# Fitting an antibody to a TrmB-family protein

How does an antibody grip a surface where greasy and charged side chains lie side by side? This mostly helical site mixes leucine, isoleucine and methionine with acids and lysines. Covering the nonpolar groups is favorable, but burying a charge without a partner is costly.

The target is a transcription regulator TrmB N-terminal domain-containing protein from a marine sediment metagenome, possibly just one domain of it. All structures and binding outcomes here are computed predictions, not measurements.

Target sequence: MIKITKIDKILELLTERELTSLEISTKLGIDKDILYPKLSRLDKENRTMRTNDKKPYKYIAITPKALLKQLYDIMDKKMKPISSLNEIEQKSLTKIEEMIE

Starting antibody variable domains: VH: DVQLQESGPSLVKPSQTLSLTCSVTGDSVKDRPWSWIRKFPGNRLEYMGYVNQDGSTYYNPSLKSRISITRDTSKNQYYLDLNSVTTEDTATYYCANGGLEYWGQGTLVTVSA VL: DIVLTQSPATLSVTPGNSVSLSCRASQSISLILHWYQQKSHESPRLLIKYAFYLESGIPSRFRGRGRGTRFRLSINSVETEDFGMYFCQQSYNYHWTFGGGTKLEIK

Predicted structure:
């Protein structure tokens, strides 16, 4: 039997959609003093990335499912071509291209 | 469930304005972008343009200033007007959401004298 | 304009066999390429977004691959309901364009 960690639960949420640290804390019932070190670890391990430039910051898992959904939300729902993507949005596309290999 | 339905004339004379309506159910026209696409005889598809949730528009440069896409959020409809049509505008016209996930059934418009 | 060239124009196949359809872009479009199916007297149906992402409800016998300028749509074990037109479409820039289509027909 495999034990499900708090890191695993955070990643599961962030695979489904981008969330703020407050949203993660609320959904999992995790205090922010416990959450922030885990978010920092995930960022250092390149398992999540930030998706916006203005507070409150949102995060997403670096997985094909999550990044493709974000790309769909940016380009199709907001009707933005690649020439209008900001640096963070462009990084998401680059991550997807790297992962398809 | 989102559904789209085109309506309008099936025959338009050269030099007139082609006007089509898309009626939307299961979603609100105000809340997201909406597109028009056409398919010519011979199976060639052309993206015509969209109206965004803020009312701003994008139009295919090949249609220049002949095209107008507008909406009426109170009727949950959006519209295509194509001015100064010629026989080359004969096509099946489709409405769709902005991402082209949901399409109407299409309506054939023939431009003939 | 970004020109999408689809080949072959017509592909004849016996049900149960597998096929691969090609779409080539005139410039790199990253993975911003989508596939549609249109059967006779029906509207286009979205199959695949962003080169490889299978839309909900689309059978797993459909598979997309490619990036840059060369893309393919594969159908493993073609079924009778798969016959019809297939189009690729790019949304890389504001001026969205479609390929000329491939007709998949029964041999």
């Amino acid at each position: 039997m495999i034990k499900i960690t708090k890191i695993d639960k955070i990643l599961e949420l962030l695979t489904e959609r981008e969330l703020t640290s407050l949203e993660i804390s609320t959904k999992l019932g995790i205090d922010k003093d416990i959450l922030y070190p885990k978010l920092s670890r995930l960022d250092k391990e390149n398992r999540t990335m930030r998706t916006n430039d203005k507070k409150p910051y949102k995060y997403i898992a670096i997985t094909p499912k999550a990044l493709l959904k974000q790309l769909y939300d940016i380009m199709d729902k907001k009707m933005k071509p690649i020439s209008s993507l900001n640096e963070i949005e462009q990084k998401s596309l680059t991550k997807i291209e790297e992962m398809i290999e | 469930d989102v559904q789209l339905q085109e309506s309008g004339p099936s025959l338009v004379k050269p030099s007139q304005t082609l006007s089509l309506t898309c009626s939307v159910t299961g979603d609100s026209v105000k809340d997201r972008p909406w597109s028009w696409i056409r398919k010519f005889p011979g199976n060639r598809l052309e993206y015509m343009g969209y109206v965004n949730q803020d009312g701003s528009t994008y139009y295919n440069p090949s249609l220049k200033s002949r095209i107008s896409i507008t909406r009426d959020t109170s009727k949950n409809q959006y519209y295509l007007d194509l001015n100064s049509v010629t026989t080359e505008d004969t096509a099946t016209y489709y409405c769709a959401n902005g991402g082209l996930e949901y399409w109407g059934q299409g309506t054939l418009v023939t431009v003939s004298a | 304009d970004i020109v999408l060239t689809q080949s072959p124009a017509t592909l004849s196949v016996t049900p149960g066999n597998s096929v691969s359809l090609s779409c080539r872009a005139s410039q790199s479009i990253s993975l911003i390429l989508h596939w549609y199916q249109q059967k006779s007297h029906e509207s286009p149906r979205l199959l695949i977004k962003y080169a490889f992402y299978l839309e909900s409800g689309i059978p797993s016998r459909f598979r997309g691959r490619g990036r840059g300028t060369r893309f393919r749509l594969s159908i493993n074990s073609v079924e009778t309901e798969d016959f019809g037109m297939y189009f690729c479409q790019q949304s890389y820039n504001y001026h969205w364009t479609f390929g000329g289509g491939t007709k998949l027909e029964i041999k």

Numbering runs sequentially along each chain. Each trial mutates the incumbent, the best design so far, and is judged against it.

## Trial 1: heavy-chain Arg32 to Asp and Gly99 to Ala

Q: Heavy-chain Arg32, in CDR-H1, has no steady target contact, and Gly99, in CDR-H3, only grazes target Asp76. What happens when they become Asp and Ala?

A: The design ranks far higher and becomes the incumbent. Asp32 forms a salt bridge with target Lys77, and Ala99 rests against target Tyr72 and Asp76, while light-chain Lys49 loses its packing on Tyr72. Matching a charge and filling a small gap may both help, but their shares cannot be separated.

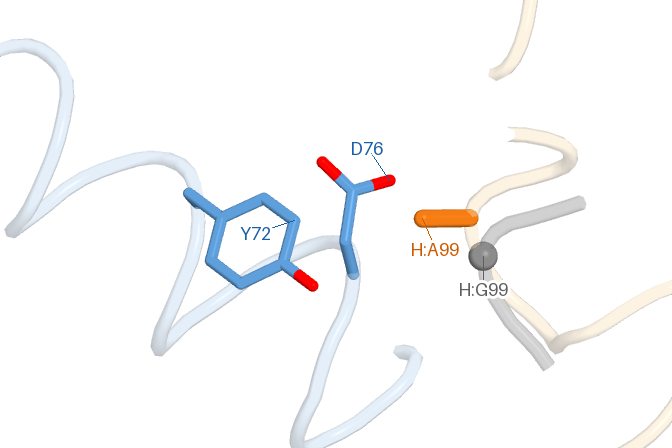
Heavy-chain Gly99 to Ala beside target Tyr72 and Asp76, with the old side chain gray, the new one orange and target residues blue. The close-ups each come from a single predicted structure, whose polar contacts are dashed; the description keeps to bonds found in a majority of the models.

## Trial 2: light-chain Leu31 to Ile

Q: Light-chain Leu31, in CDR-L1, lies against target Leu93, Ile96, Glu97 and Ile100. How does its isomer Ile compare?

A: The mutation is predicted to be neutral, so Leu stays. Ile31 keeps only Ile96, and light-chain Phe52 loses target Leu68. The thinner contacts do not explain the unchanged rank.

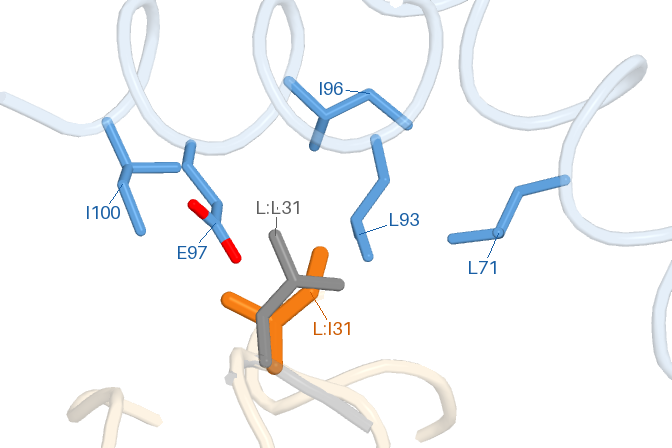
Light-chain Leu31 to Ile with target Leu71, Leu93, Ile96, Glu97 and Ile100.

## Trial 3: light-chain Tyr92 to Phe

Q: Light-chain Tyr92, in CDR-L3, packs against target Ile82, and their backbones share a hydrogen bond. What does removing the hydroxyl do?

A: The rank barely moves, and Tyr is kept. Phe92 preserves both interactions, though light-chain Leu31 loses target Ile100. The hydroxyl appears dispensable.

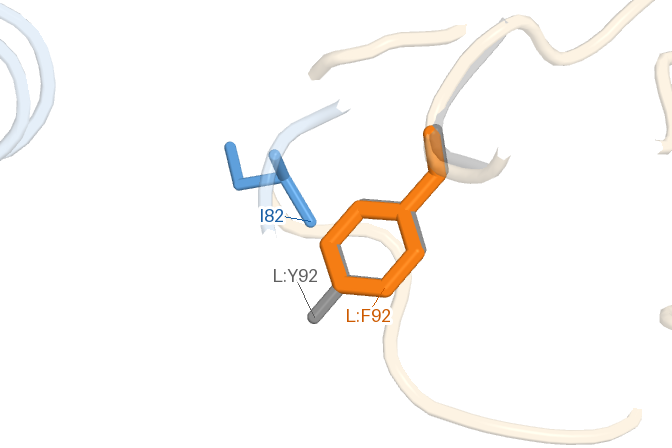
Light-chain Tyr92 to Phe beside target Ile82.

## Trial 4: light-chain Trp96 to Val

Q: Light-chain Trp96, in CDR-L3, touches target Met79. What follows from shrinking it to Val?

A: Predicted binding is about the same, and the incumbent stands. Val96 has no steady target contact. Heavy-chain Pro33 and Tyr50 also cover Met79, which may make the indole redundant.

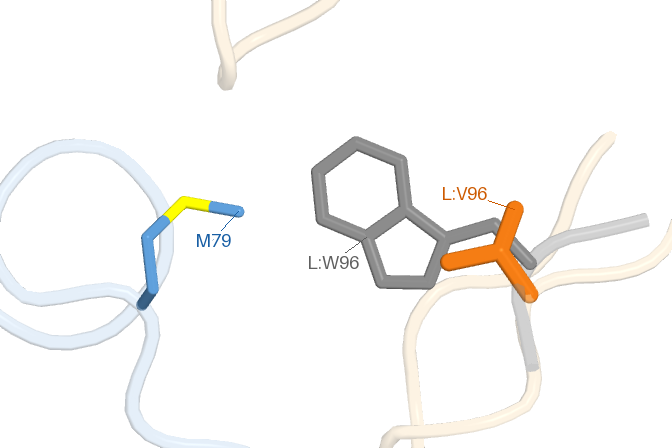
Light-chain Trp96 to Val near target Met79.

## Trial 5: heavy-chain Tyr50 to Lys and Ala99 to Leu

Q: Heavy-chain Tyr50, in CDR-H2, leans on target Met79, and Ala99 on target Tyr72 and Asp76. How do Lys and Leu fare in their places?

A: The pair is predicted to be strongly deleterious and is dropped. No reliable binding pose emerges. A charge beside methionine or crowding at position 99 could each be responsible.

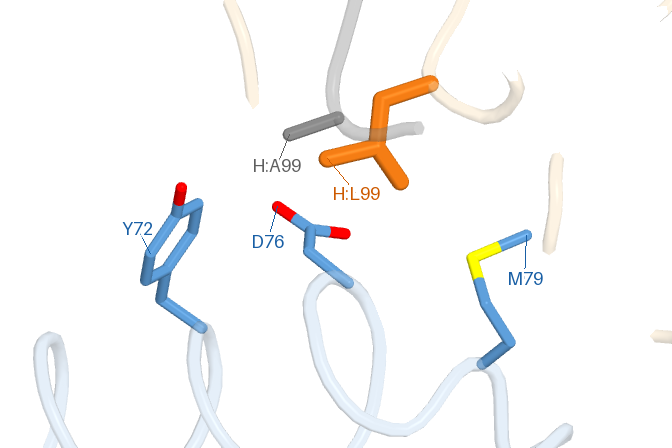
Heavy-chain Ala99 to Leu with target Tyr72, Asp76 and Met79.

## Trial 6: heavy-chain Ala99 to Ile and light-chain Tyr50 to Phe

Q: Heavy-chain Ala99 meets target Tyr72 and Asp76. Light-chain Tyr50, in CDR-L2, touches target Leu68 and Leu71 and hydrogen bonds to Asp76. What if they become Ile and Phe?

A: The design ranks far lower and is discarded, with no dependable pose to inspect. Ile may be too bulky, and Phe cannot hydrogen bond to Asp76, but neither is tested alone.

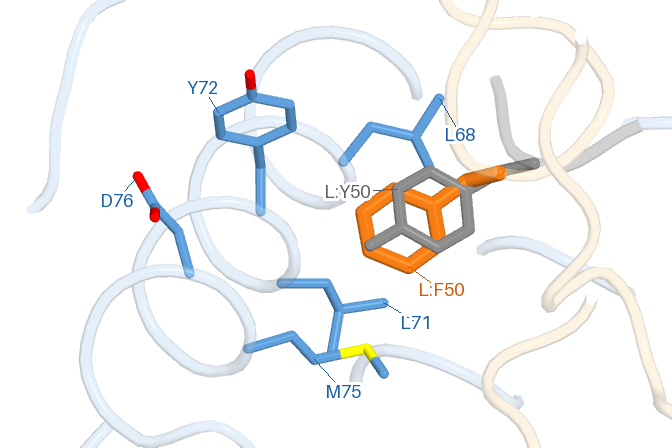
Light-chain Tyr50 to Phe with target Leu68, Leu71, Tyr72, Met75 and Asp76.

## Trial 7: light-chain Tyr53 to Ser

Q: Light-chain Tyr53, in CDR-L2, rests on target Leu68. What is the effect of trading its ring for Ser?

A: The result is a better predicted binder and the new incumbent. Ser53 still touches Leu68, so the contacts offer no clear explanation. Perhaps a small side chain fits here with less crowding.

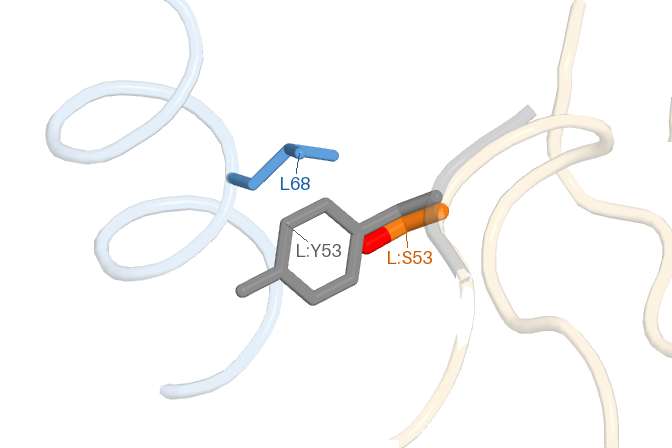
Light-chain Tyr53 to Ser beside target Leu68.

## Trial 8: heavy-chain Glu101 to Asp

Q: Heavy-chain Glu101, in CDR-H3, packs against target Tyr72 and hydrogen bonds to it. How does the shorter acid do?

A: It ranks lower, so Glu remains. Asp101 keeps both interactions, and light-chain Ile32 even gains target Leu93. The contacts leave the drop unexplained, though shorter reach might strain the hydrogen bond.

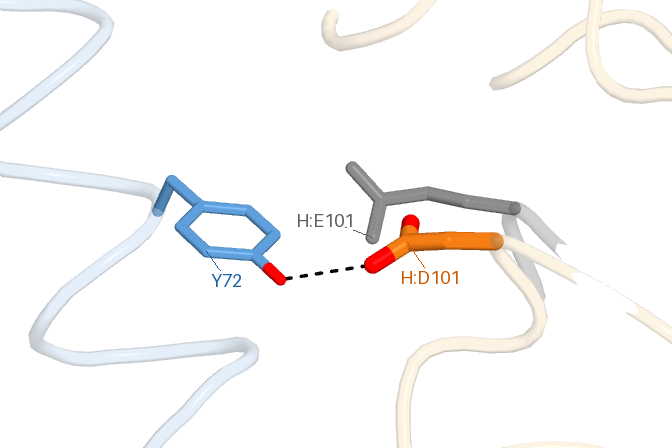
Heavy-chain Glu101 to Asp beside target Tyr72.

## Trial 9: heavy-chain Asp31 to Ser

Q: Heavy-chain Asp31, in CDR-H1, only brushes target Lys77. Does exchanging it for uncharged Ser matter?

A: The exchange is predicted to be neutral and is not adopted. Ser31 is equally marginal to Lys77, whose salt bridge comes from neighboring heavy-chain Asp32.

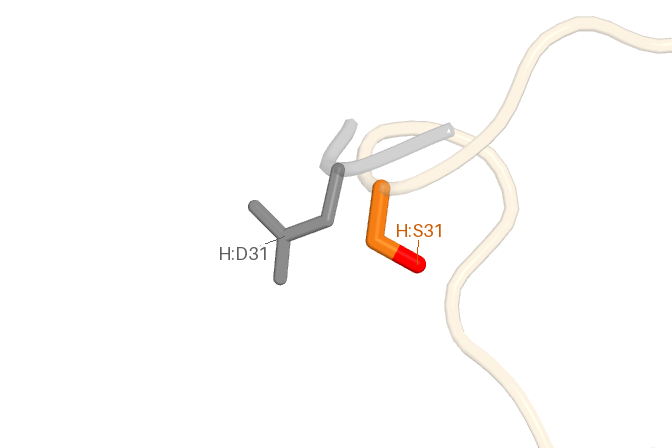
Heavy-chain Asp31 to Ser, with no target residue close enough to draw.

## Trial 10: light-chain Ser53 to Met

Q: Light-chain Ser53 touches target Leu68. What does a longer, nonpolar Met do there?

A: It gives a poorer predicted binder, and Ser stays. Met53 also touches Leu68 but finds no new partner. With both Tyr and Met ranking below Ser, this position seems to prefer a small residue.

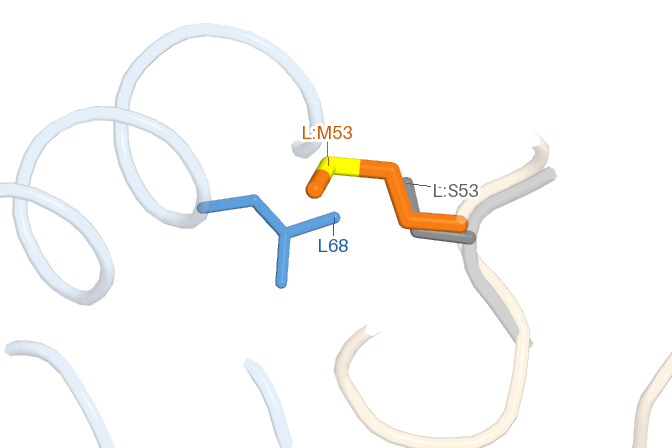
Light-chain Ser53 to Met beside target Leu68.

## Trial 11: heavy-chain Gly98 to Leu and light-chain Leu31 to Tyr

Q: Heavy-chain Gly98, in CDR-H3, skims target Asp76 and Met79, while light-chain Leu31 lies on target Ile96, Glu97 and Ile100. What comes of enlarging them to Leu and Tyr?

A: The design ranks far lower and is set aside. Its placement on the target is too uncertain to read contacts from. Either larger side chain might clash, and replacing glycine could also distort the loop.

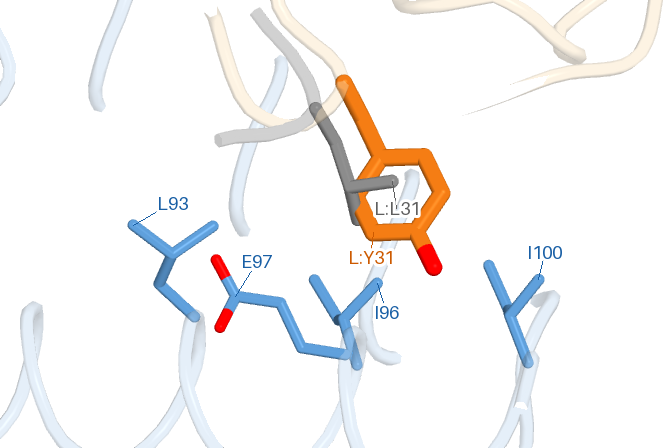
Light-chain Leu31 to Tyr with target Leu93, Ile96, Glu97 and Ile100.

## Trial 12: light-chain Leu31 to Phe

Q: Light-chain Leu31 contacts target Ile96, Glu97 and Ile100. How does Phe compare?

A: The two rank about level, so Leu is retained. Phe31 additionally reaches target Leu71 and Leu93, but light-chain Ser53 loses target Leu68, and light-chain Arg67 stops packing on target Glu101. Gains and losses may cancel. Since a ring fits, trial 11 more likely suffers from heavy-chain Leu98 or the tyrosine hydroxyl.

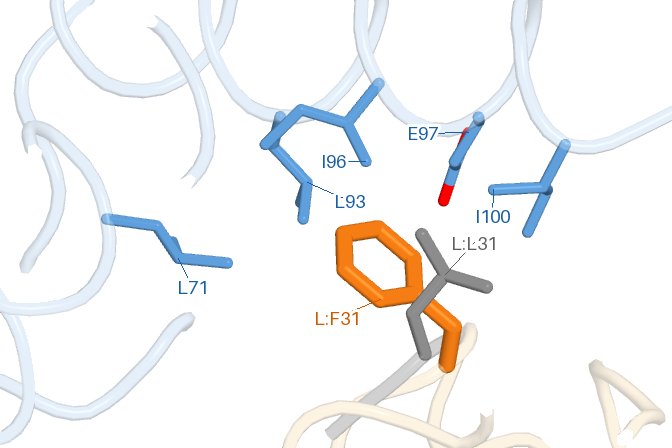
Light-chain Leu31 to Phe with target Leu71, Leu93, Ile96, Glu97 and Ile100.

## Trial 13: light-chain Ile32 to Thr and Tyr50 to Phe

Q: Light-chain Ile32, in CDR-L1, touches target Met75. Light-chain Tyr50 packs against target Leu68, Leu71 and Tyr72, and hydrogen bonds to Asp76 and the Leu71 backbone. What do Thr and Phe bring?

A: Together they are predicted to be deleterious, and the incumbent holds. Thr32 touches Met75 and target Ile82. Phe50 keeps the packing and adds Met75, but loses the hydrogen bonds. That loss, or polar Thr among greasy neighbors, could be the cost. A pose survives with Phe50 here, casting suspicion on heavy-chain Ile99 in trial 6.

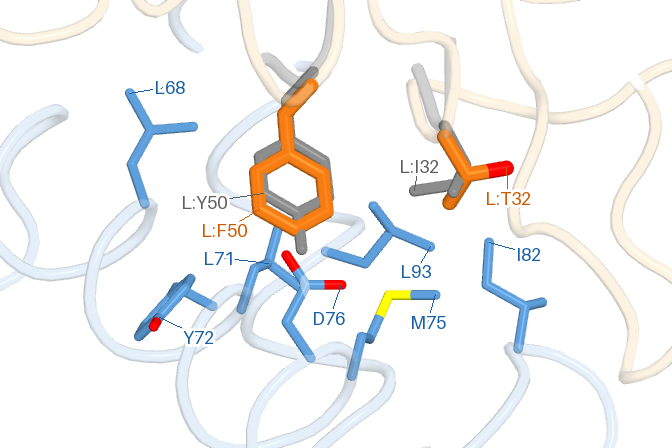
Light-chain Tyr50 to Phe and Ile32 to Thr with target Leu68, Leu71, Tyr72, Met75, Asp76, Ile82 and Leu93.

## Trial 14: light-chain Tyr92 to Ala

Q: Light-chain Tyr92 packs against target Ile82 and pairs with its backbone. What happens when Ala replaces it?

A: The mutation is predicted to be beneficial and joins the incumbent. Ala92 keeps both interactions, and light-chain Ile32 now reaches Ile82 too. Removing the ring, which Phe retains in trial 3, may let the surfaces settle closer.

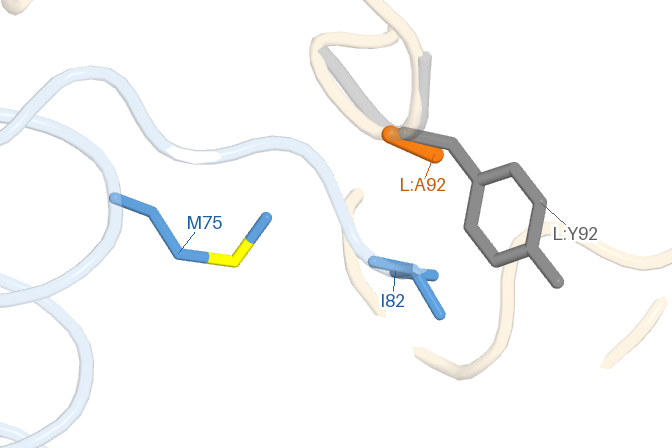
Light-chain Tyr92 to Ala with target Met75 and Ile82.

## Trial 15: light-chain Leu31 to Ile

Q: Light-chain Leu31 now lies against target Leu93, Ile96 and Glu97. How does Ile fare in this background?

A: The rank is essentially unchanged, and Leu stays. Ile31 keeps Leu93 and Ile96 and swaps Glu97 for Ile100. This patch appears to accept several nonpolar shapes.

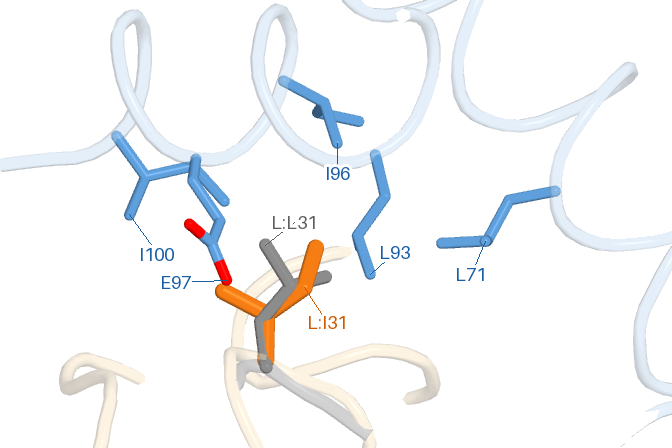
Light-chain Leu31 to Ile with target Leu71, Leu93, Ile96, Glu97 and Ile100.

## Trial 16: heavy-chain Val29 to Ile and light-chain Ala51 to Ser

Q: Neither heavy-chain Val29, in CDR-H1, nor light-chain Ala51, in CDR-L2, steadily touches the target. What do Ile and Ser change?

A: The pair is predicted to be neutral and is not kept. Light-chain Leu31 gains target Ile100, but neither new residue makes steady contact, which probably explains the flat result.

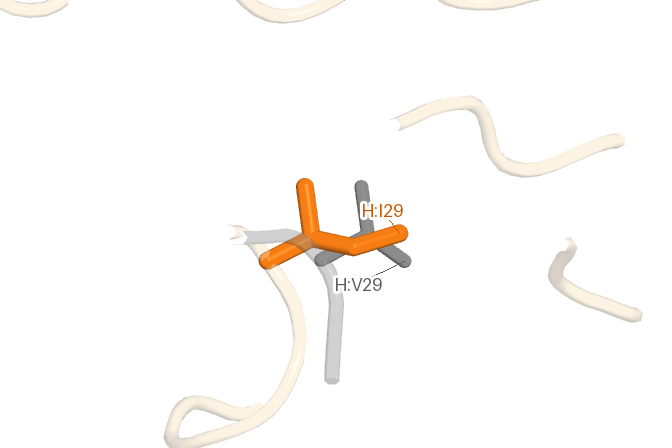
Heavy-chain Val29 to Ile, with no target residue close enough to draw.

## Trial 17: light-chain Phe52 to Thr

Q: Light-chain Phe52, in CDR-L2, spans target Leu68, Ile96 and Ile100. What does small, polar Thr do in its place?

A: It makes a far poorer predicted binder and is rejected. The pose shifts, and Thr52 hydrogen bonds to target Lys65. Heavy-chain Ala99 leaves target Tyr72 and Asp76, and heavy-chain Glu101 loses its hydrogen bond to Tyr72. Light-chain Leu31 and Ile32 move onto Tyr72, and heavy-chain Asn52 onto target Met79. The ring probably anchors the original arrangement.

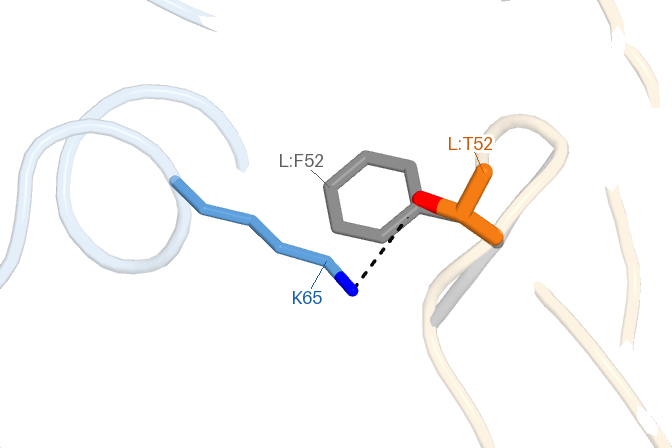
Light-chain Phe52 to Thr near target Lys65, with the old binder laid onto the new pose.

## Trial 18: heavy-chain Asp31 to Ser

Q: Heavy-chain Asp31 still makes only glancing contact with target Lys77. How does Ser compare now?

A: It ranks about the same, and Asp remains. Ser31 is just as peripheral, suggesting that this position contributes little.

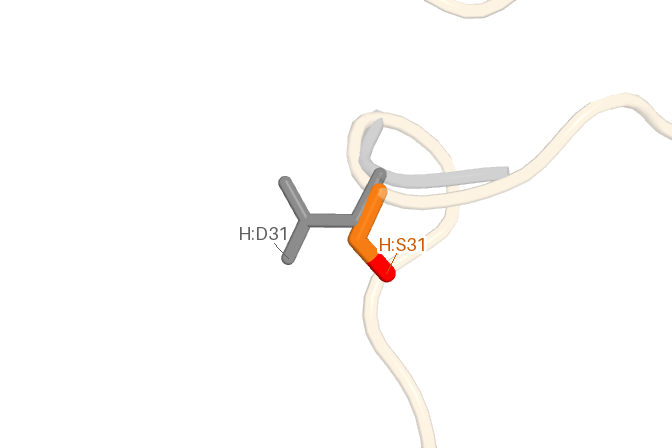
Heavy-chain Asp31 to Ser, with no target residue near enough to show.

## What this target wants

The best design is the incumbent from trial 14, carrying heavy-chain Arg32 to Asp and Gly99 to Ala, and light-chain Tyr53 to Ser and Tyr92 to Ala. It ranks far higher than the start, and its interface is predicted with confidence.

Final sequence: VH: DVQLQESGPSLVKPSQTLSLTCSVTGDSVKDDPWSWIRKFPGNRLEYMGYVNQDGSTYYNPSLKSRISITRDTSKNQYYLDLNSVTTEDTATYYCANGALEYWGQGTLVTVSA VL: DIVLTQSPATLSVTPGNSVSLSCRASQSISLILHWYQQKSHESPRLLIKYAFSLESGIPSRFRGRGRGTRFRLSINSVETEDFGMYFCQQSANYHWTFGGGTKLEIK

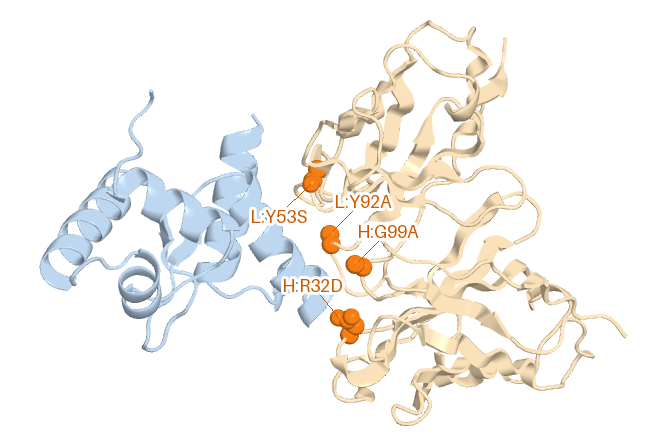
The final complex, with the target pale blue, the binder pale orange and side chains that differ from the start as orange spheres.

The predictions favor nonpolar cover for the target's greasy helical face. Light-chain Phe52 bridges target Leu68, Ile96 and Ile100, while light-chain position 31 accepts Leu, Ile or Phe. Light-chain Ile32 covers target Met75, and heavy-chain Pro33 and Tyr50 cover target Met79.

The favored design also gives polar groups a partner. Heavy-chain Asp32 pairs with target Lys77, and heavy-chain position 101 prefers Glu to Asp at target Tyr72. Light-chain Tyr50 and Lys49 engage target Asp76, and light-chain Ser30 and Arg67 hydrogen bond to target Glu97.

Elsewhere the predictions favor small residues: Ser at light-chain 53, Ala at light-chain 92, where the backbone pairs with target Ile82, and probably Gly and Ala at heavy-chain 98 and 99. They argue against replacing light-chain Phe52 with a small polar residue. Enlarging heavy-chain 98 or 99 beyond those sizes, or removing the light-chain Tyr50 hydroxyl, also looks risky, though those mutations are tested only in pairs.